# Side-chain replacements in a minibinder against a PqqD family protein

The target was a PqqD family protein from Prevotellaceae.

Target sequence: MNSLKIENMGNKYNYENVLGEIACYIAKECNLTPSEAVGVVMNDDCTDAVIEEIQKSDKIDIEALASRYLTEELC

Starting minibinder: QAEERIVEGYSHEEIIAMIRREISEGERVARENPDDEEAEFLREFIKLLKESLAEVEAGKPVSPRTVRAMELAGWFIRSIKERAKEIRRRAAQ

Predicted structure:
């Protein structure tokens, strides 16, 4: 459902949809509370780089982008 | 840069109204869909937007963080509303 919306985001100005999916993904994969996952997406130093990558890409892979946030400390 | 995409061409009062509308809509959507797994995410962004609203009303410029929170809250609002519509469609079949 949400992944279908991501497939239509091959243009460089739809990054918010991707970040929303990333927040949901990392919360599930690392057993984070919504508060923790929101904090990661809002405050993590790599979010600006992730946004830039989304804006340059013709196709988005949520798992690949989320991997920038995934560390053993989160999981 | 994010400030330019969301705030370009809007007055300070228009920006305040936009934040207030987002908060009001977000609270309504979360309240109407309490069982949706994303409702807690939406509530967290609404908390951030309330903090941002206080800062902007105090005269601070809109920060990139406020723009990001607005955009993500908007995504969760749309996501929850679309899921609720699908549930109603399936129930009507």
């Amino acid at each position: 459902m949400n992944s279908l919306k991501i497939e239509n985001m091959g243009n460089k100005y739809n990054y918010e949809n991707v970040l929303g999916e990333i927040a949901c993904y990392i919360a599930k994969e690392c057993n984070l509370t919504p508060s923790e996952a929101v904090g990661v997406v809002m405050n993590d130093d790599c979010t600006d780089a992730v946004i830039e990558e989304i804006q340059k890409s013709d196709k988005i892979d949520i798992e690949a982008l989320a991997s920038r946030y995934l560390t053993e400390e989160l999981c | 840069q994010a400030e330019e995409r969301i705030v370009e061409g809007y007055s300070h009062e228009e920006i305040i109204a936009m934040i207030r509308r987002e908060i009001s809509e977000g609270e309504r959507v979360a309240r109407e869909n309490p069982d949706d797994e994303e409702a807690e995410f939406l509530r967290e962004f609404i908390k951030l937007l309330k903090e941002s609203l206080a800062e902007v009303e105090a005269g601070k410029p809109v920060s990139p963080r406020t723009v990001r929170a607005m955009e993500l809250a908007g995504w969760f609002i749309r996501s929850i509303k679309e899921r609720a519509k699908e549930i109603r469609r399936r129930a009507a079949q």

All structures and binding effects described here were computed rather than measured.

## The helix 3 and helix 4 face

The first mutant combined F41D, L72Y and E82D and gave a large predicted loss against the starting design, which remained the incumbent. Binder F41, on helix 3, had rested against target A23, C24, A27 and P34. On helix 4, L72 had touched target L19, while E82 had no lasting partner. The mutant could not be placed reliably on the target. A carboxylate facing a nonpolar patch was a plausible cause, but the bulkier tyrosine may also have interfered, and the effects could not be separated.

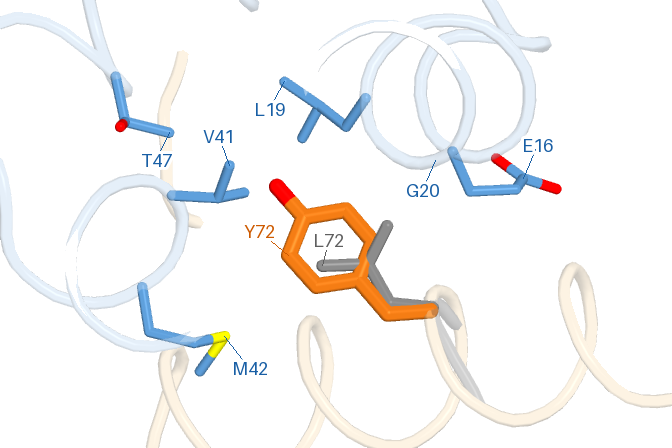
L72Y, laid onto the earlier design's pose near target L19, V41 and M42, with the old side chain gray, the new one orange and target residues blue. These views use one predicted model apiece and draw its polar contacts as dashes; a bond that most other predictions lack is treated as absent in the text.

R68N was predicted to bind far more weakly. The helix 4 arginine had hydrogen-bonded to the backbone of target M42, lain against M42 and T47, and formed a salt bridge with target D48. Asparagine, shorter and neutral, probably lacked both the reach and the charge for this role, and no dependable complex emerged.

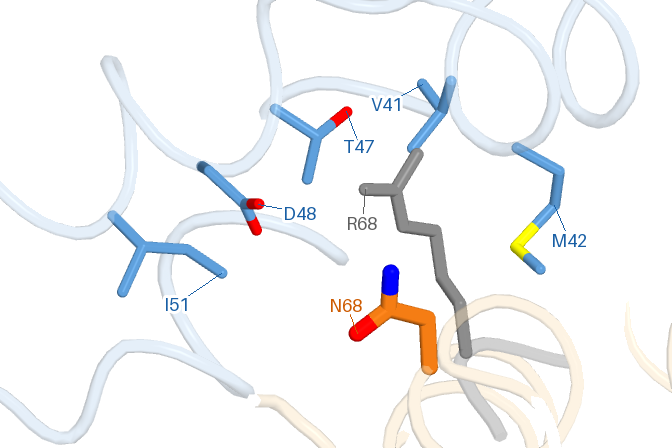
R68N beside target M42, T47 and D48.

F45I, on helix 3, was predicted to be roughly neutral and was not adopted. Phenylalanine had spanned target V38 and M42, whereas isoleucine reached only V38. The binder shifted, and its R68 gained contact with target L19 while losing the salt bridge to target D48. A smaller hydrophobic side chain thus seemed tolerable at position 45.

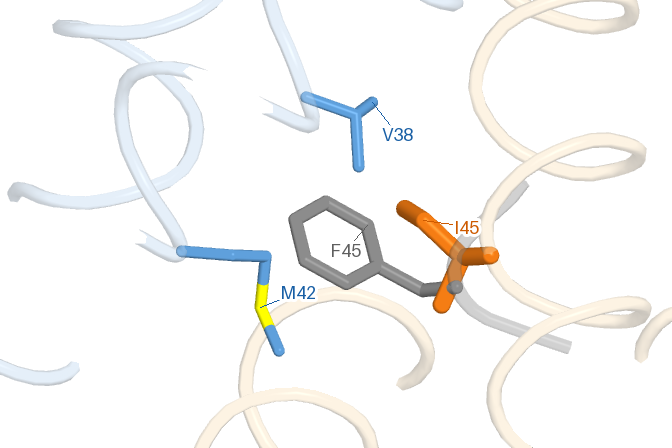
F45I beside target V38 and M42.

E38K produced a predicted gain and became the incumbent. Both side chains lay against target C24. As the binder repositioned, its R68 gained a hydrogen bond to target T47 and lost the bridge to target D48, and its W75 lost a hydrogen bond to the backbone of target N17. These exchanges did not clearly explain the gain. Lysine may have suited the nearby negative charge of target E21 better than glutamate did, although no salt bridge joined them in this model.

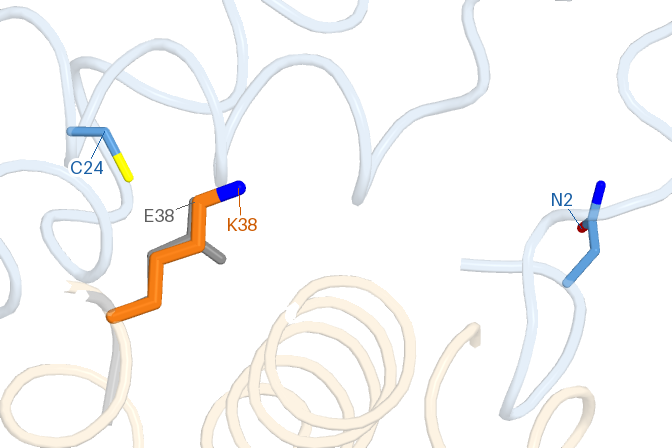
E38K with target N2 and C24.

## Helix 1 and the target's N-terminus

With R5Y the modelled interaction got stronger, and this replacement was carried forward alongside E38K. Binder R5 had only grazed target N2, and the tyrosine found no persistent partner in this model. The binder's placement changed, but direct contacts offered no explanation for the improvement.

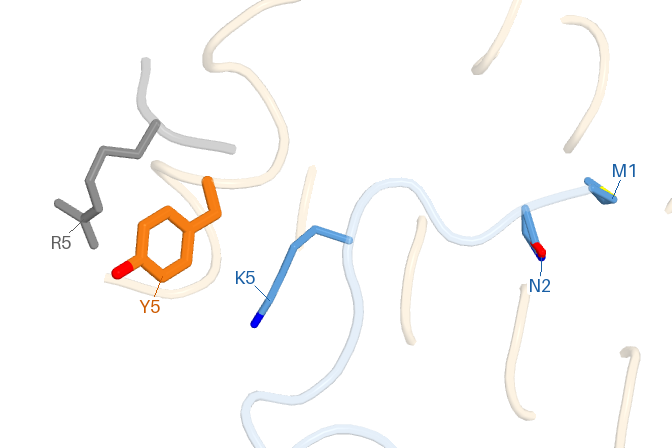
R5Y near target M1, N2 and K5.

## Positions 68 and 75 on helix 4

R68A led to a large predicted loss. In the incumbent, binder R68 lay against target Y15, M42 and T47, hydrogen-bonded to T47 and the M42 backbone, and paired with target D44. Alanine removed both the long aliphatic stem and the charged tip, and the model settled on no trustworthy binding mode. Together with R68N, this suggested that the arginine served as an anchor.

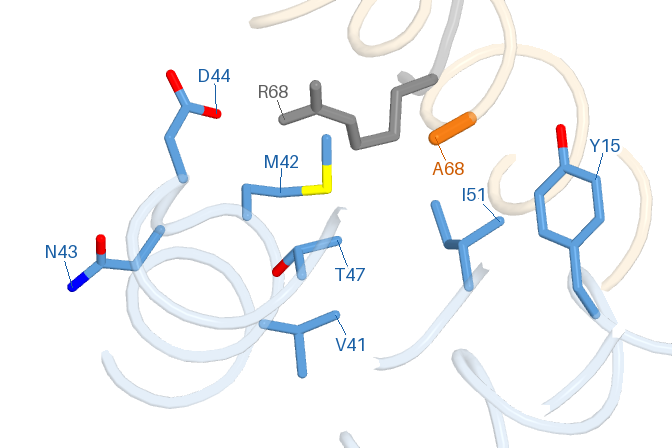
R68A among target Y15, M42, D44 and T47.

W75R was predicted to be very harmful. The binder's tryptophan had covered target E16, N17, G20 and E21 and hydrogen-bonded to N17; with arginine, no reliable placement was found. The flanking glutamates might seem to invite a positive charge, but G20 has no side chain and leaves a stretch of helix surface on which a flat ring can lie. That fit probably mattered more than charge.

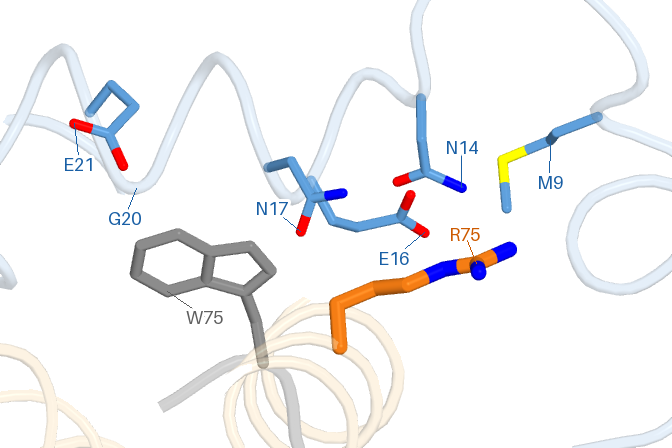
W75R facing target E16, N17, G20 and E21.

The R68E mutant was predicted to bind much more weakly, and its position on the target was uncertain. Glutamate could not donate the arginine's hydrogen bond to the target M42 backbone, and it would bring negative charge toward target D44 and D48. Since neutral replacements had also fared badly, losing the arginine's interactions may have been enough even without repulsion.

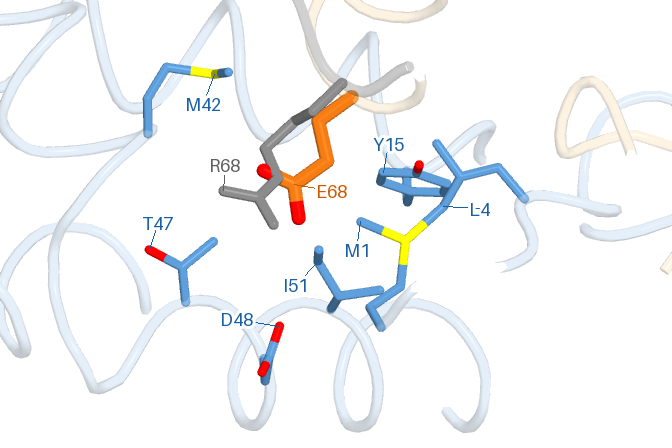
R68E near target Y15, M42, T47 and D48.

## The margins of the interface

Combining A2L, E40Q and E44K weakened the modelled interaction greatly. Binder position 2 had no stable contact before or after, and Q40 stayed against target P34 as E40 had. K44 still touched target S35 and V38 but lacked the glutamate's hydrogen bond to S35. The binder moved, separating its M18 from target L4. New links from binder R68 to the target V41 backbone and from binder R78 to target E16 evidently did not compensate. The missing S35 bond was a possible cause, though no replacement was tested alone.

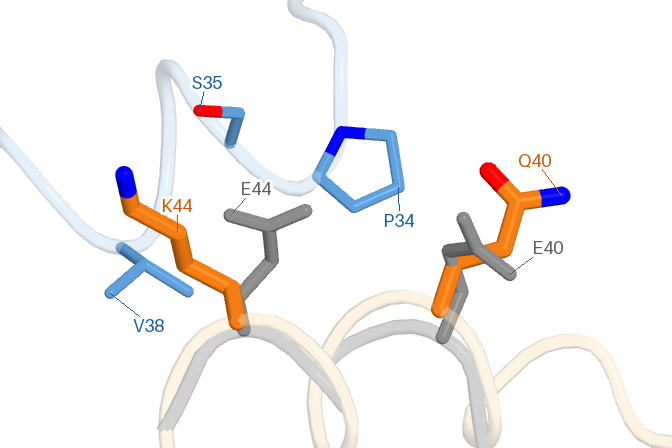
E44K and E40Q beside target P34, S35 and V38.

A large predicted loss also followed E22L, on helix 2. The glutamate had merely brushed target M1, and leucine made no lasting contact, so local interactions explained little. As in the preceding mutant, the binder shifted, its M18 left target L4, and its R68 bonded to the target V41 backbone. The damage may therefore have come indirectly, through the altered placement.

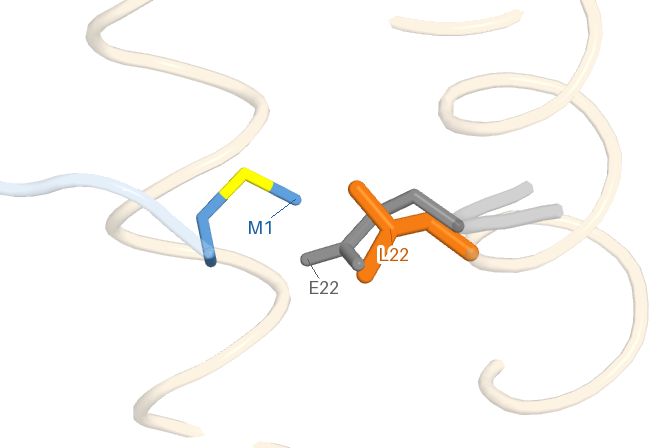
E22L near target M1.

## The surfaces around target G20 and M42

W75Q was predicted to bind more weakly, though the loss was smaller than with W75R. Glutamine kept contact with target E16 and N17 but gave up G20, E21 and the hydrogen bond to N17. Elsewhere, binder K38 paired with target E21, binder R65 traded contact with target M42 for a hydrogen bond to N43, and binder R68 switched its salt bridge from target D44 to D48. The net loss was consistent with a need for a broad side chain over G20.

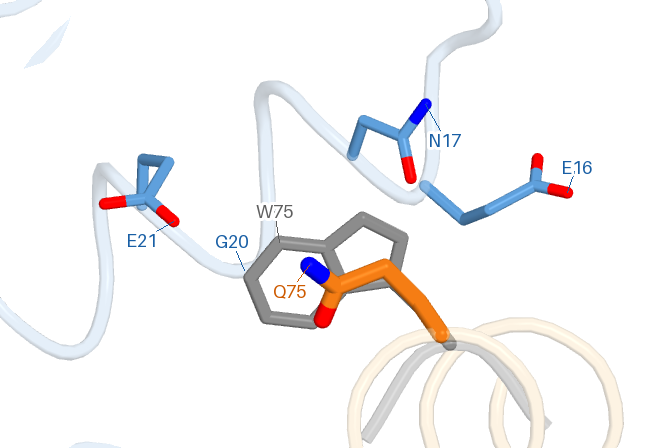
W75Q facing target E16, N17, G20 and E21.

The mutant carrying L48W, M70R and W75Q likewise showed a predicted loss. Binder W48 retained the leucine's contact with target M42 and extended to N43, whereas R70 lost the methionine's contact with target L4. Q75 hydrogen-bonded to target N17 but again left G20 and E21 uncovered. In the shifted complex, binder M18 and R65 also came away from target L4 and M42, respectively. Because W75Q alone had been similarly unfavorable, little could be concluded about its companions.

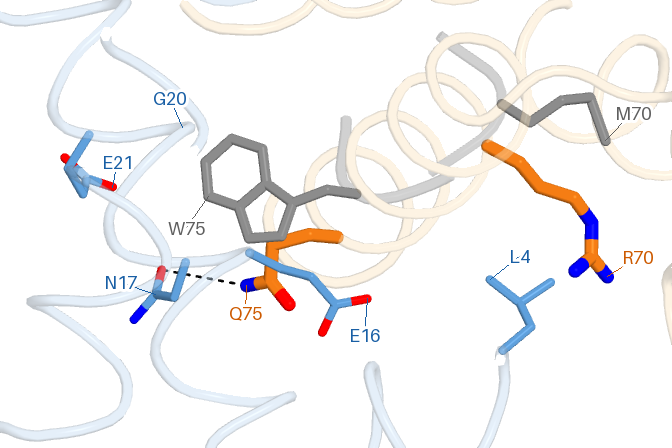
W75Q and M70R with target L4, E16, N17, G20 and E21.

W75K made the modelled interaction far weaker. The tryptophan's contacts along target E16, N17, G20 and E21 gave way to a complex that could not be modelled with confidence. Lysine thus echoed arginine, supporting the inference that a flexible cation was a poor substitute for a ring here.

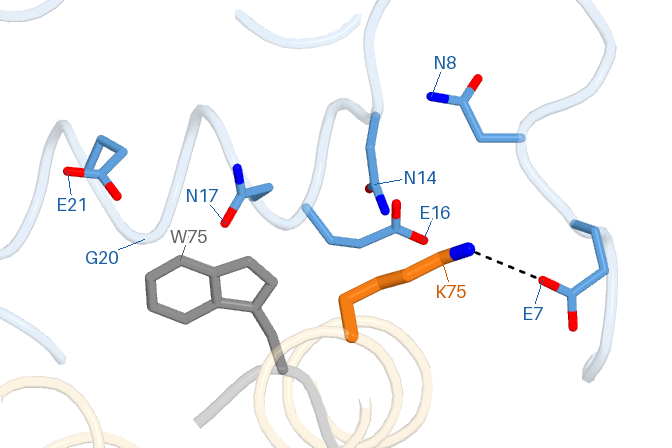
W75K near target E16, N17, G20 and E21.

L48D, on helix 3, was predicted to be strongly harmful. Leucine had sat against target M42, which the aspartate scarcely reached. Binder R65 gained a hydrogen bond to target N43, and binder R68 exchanged target D44 for target D48 as its partner. The likely cost was the loss of hydrophobic cover for the methionine, compounded by a charge beside a nonpolar surface.

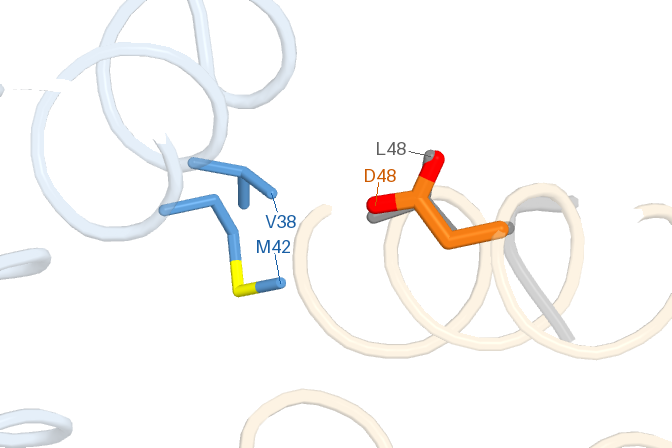
Binder L48D beside target V38 and M42.

Together, K38S, F41M and L48E gave a large predicted loss, leaving the design with R5Y and E38K as the incumbent. Binder K38 had touched target C24, F41 the patch formed by target A23, C24, A27 and P34, and L48 target M42. No credible arrangement was obtained for the mutant. L48E resembled the unfavorable L48D, but removal of the lysine or the aromatic ring could also have contributed.

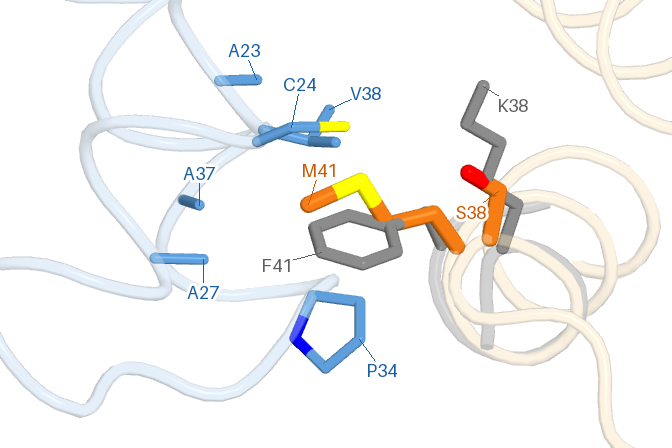
F41M and K38S with target A23, C24, A27 and P34.

## Helix 4 opposite target Y15 and E16

The mutant combining E8K, E71R and W75F was predicted to bind more tightly and became the incumbent. Binder position 8, in a loop, had no regular partner in either form. E71 had hydrogen-bonded to target Y15 but held its negative charge close to target E16. R71 gave up that hydrogen bond, stayed against both residues, formed a salt bridge with E16 and reached target I6. F75 covered the same target residues as tryptophan, without the hydrogen bond to N17.

Elsewhere, binder E3 met target Y15, binder K38 paired with target E21, and binder R65 bonded to target N43, while the bridge from binder R68 to target D44 disappeared. Turning repulsion into attraction at position 71 was a reasonable explanation, although this mutant did not isolate it. Phenylalanine appeared at least tolerable at position 75.

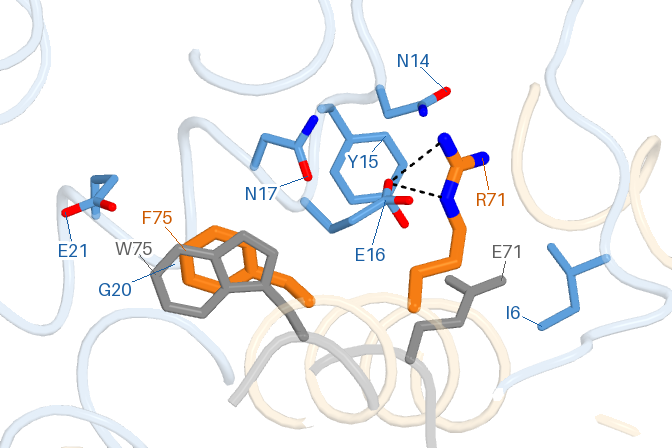
E71R and W75F with target I6, Y15, E16, N17, G20 and E21.

R71M caused a large predicted loss against this incumbent and was discarded. Methionine still touched target Y15 and E16 but lost the E16 salt bridge and the contact with target I6. The binder shifted, breaking polar links from its K38, E44 and R65 to target E21, S35 and N43, respectively. Binder A2 now met target I51, and binder R68 bonded to target Y15 and the V41 backbone, without making up the difference. Nonpolar contact alone seemed insufficient at position 71, pointing to the value of arginine's charge and reach.

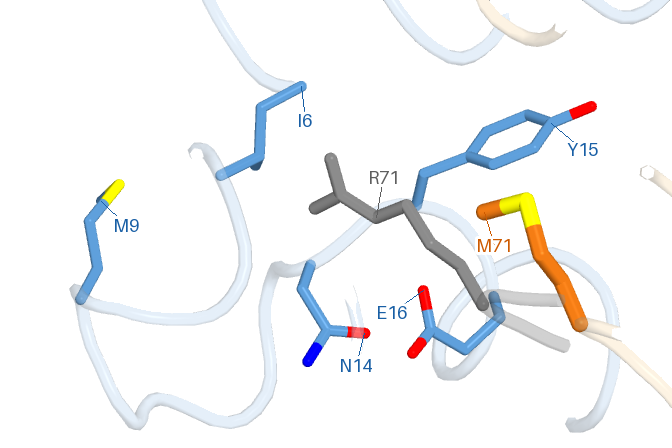
R71M beside target I6, Y15 and E16.

## The interface as a whole

The best design carried R5Y, E8K, E38K, E71R and W75F. It was predicted to bind far more tightly than the starting design, and its interface was modelled with confidence.

Final sequence: QAEEYIVKGYSHEEIIAMIRREISEGERVARENPDDEKAEFLREFIKLLKESLAEVEAGKPVSPRTVRAMRLAGFFIRSIKERAKEIRRRAAQ

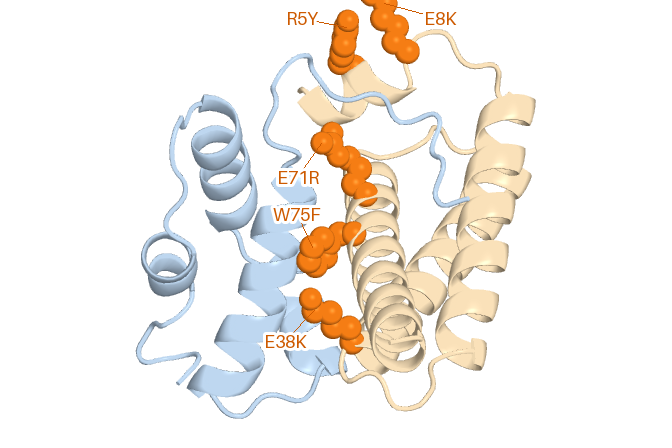
The final complex, with the target pale blue, the binder pale orange and the side chains that differ from the start as orange spheres.

The predictions favored an interface carried by binder helices 3 and 4, with hydrophobic side chains at its center. Position 75 did best with an aromatic ring over target G20, and leucine suited position 48 against target M42. Position 45 accepted phenylalanine or isoleucine near target V38. Binder F41, L72 and F76 completed this surface around target L19, G20, C24 and P34, although their individual contributions were not established.

Around that center, the models favored positive residues facing the target's acids: R68 between the target M42 backbone and D44 or D48, R71 opposite target E16, and K38 near target E21. They disfavored shortening R68 or reversing its charge, exchanging R71 for methionine, and putting an acid at position 48. Changes at the margins, including E22L and the combination containing E44K, could also be costly. Positive charge was therefore predicted to help only at particular sites, and arginine, lysine and glutamine were all residues to avoid in place of the ring at position 75.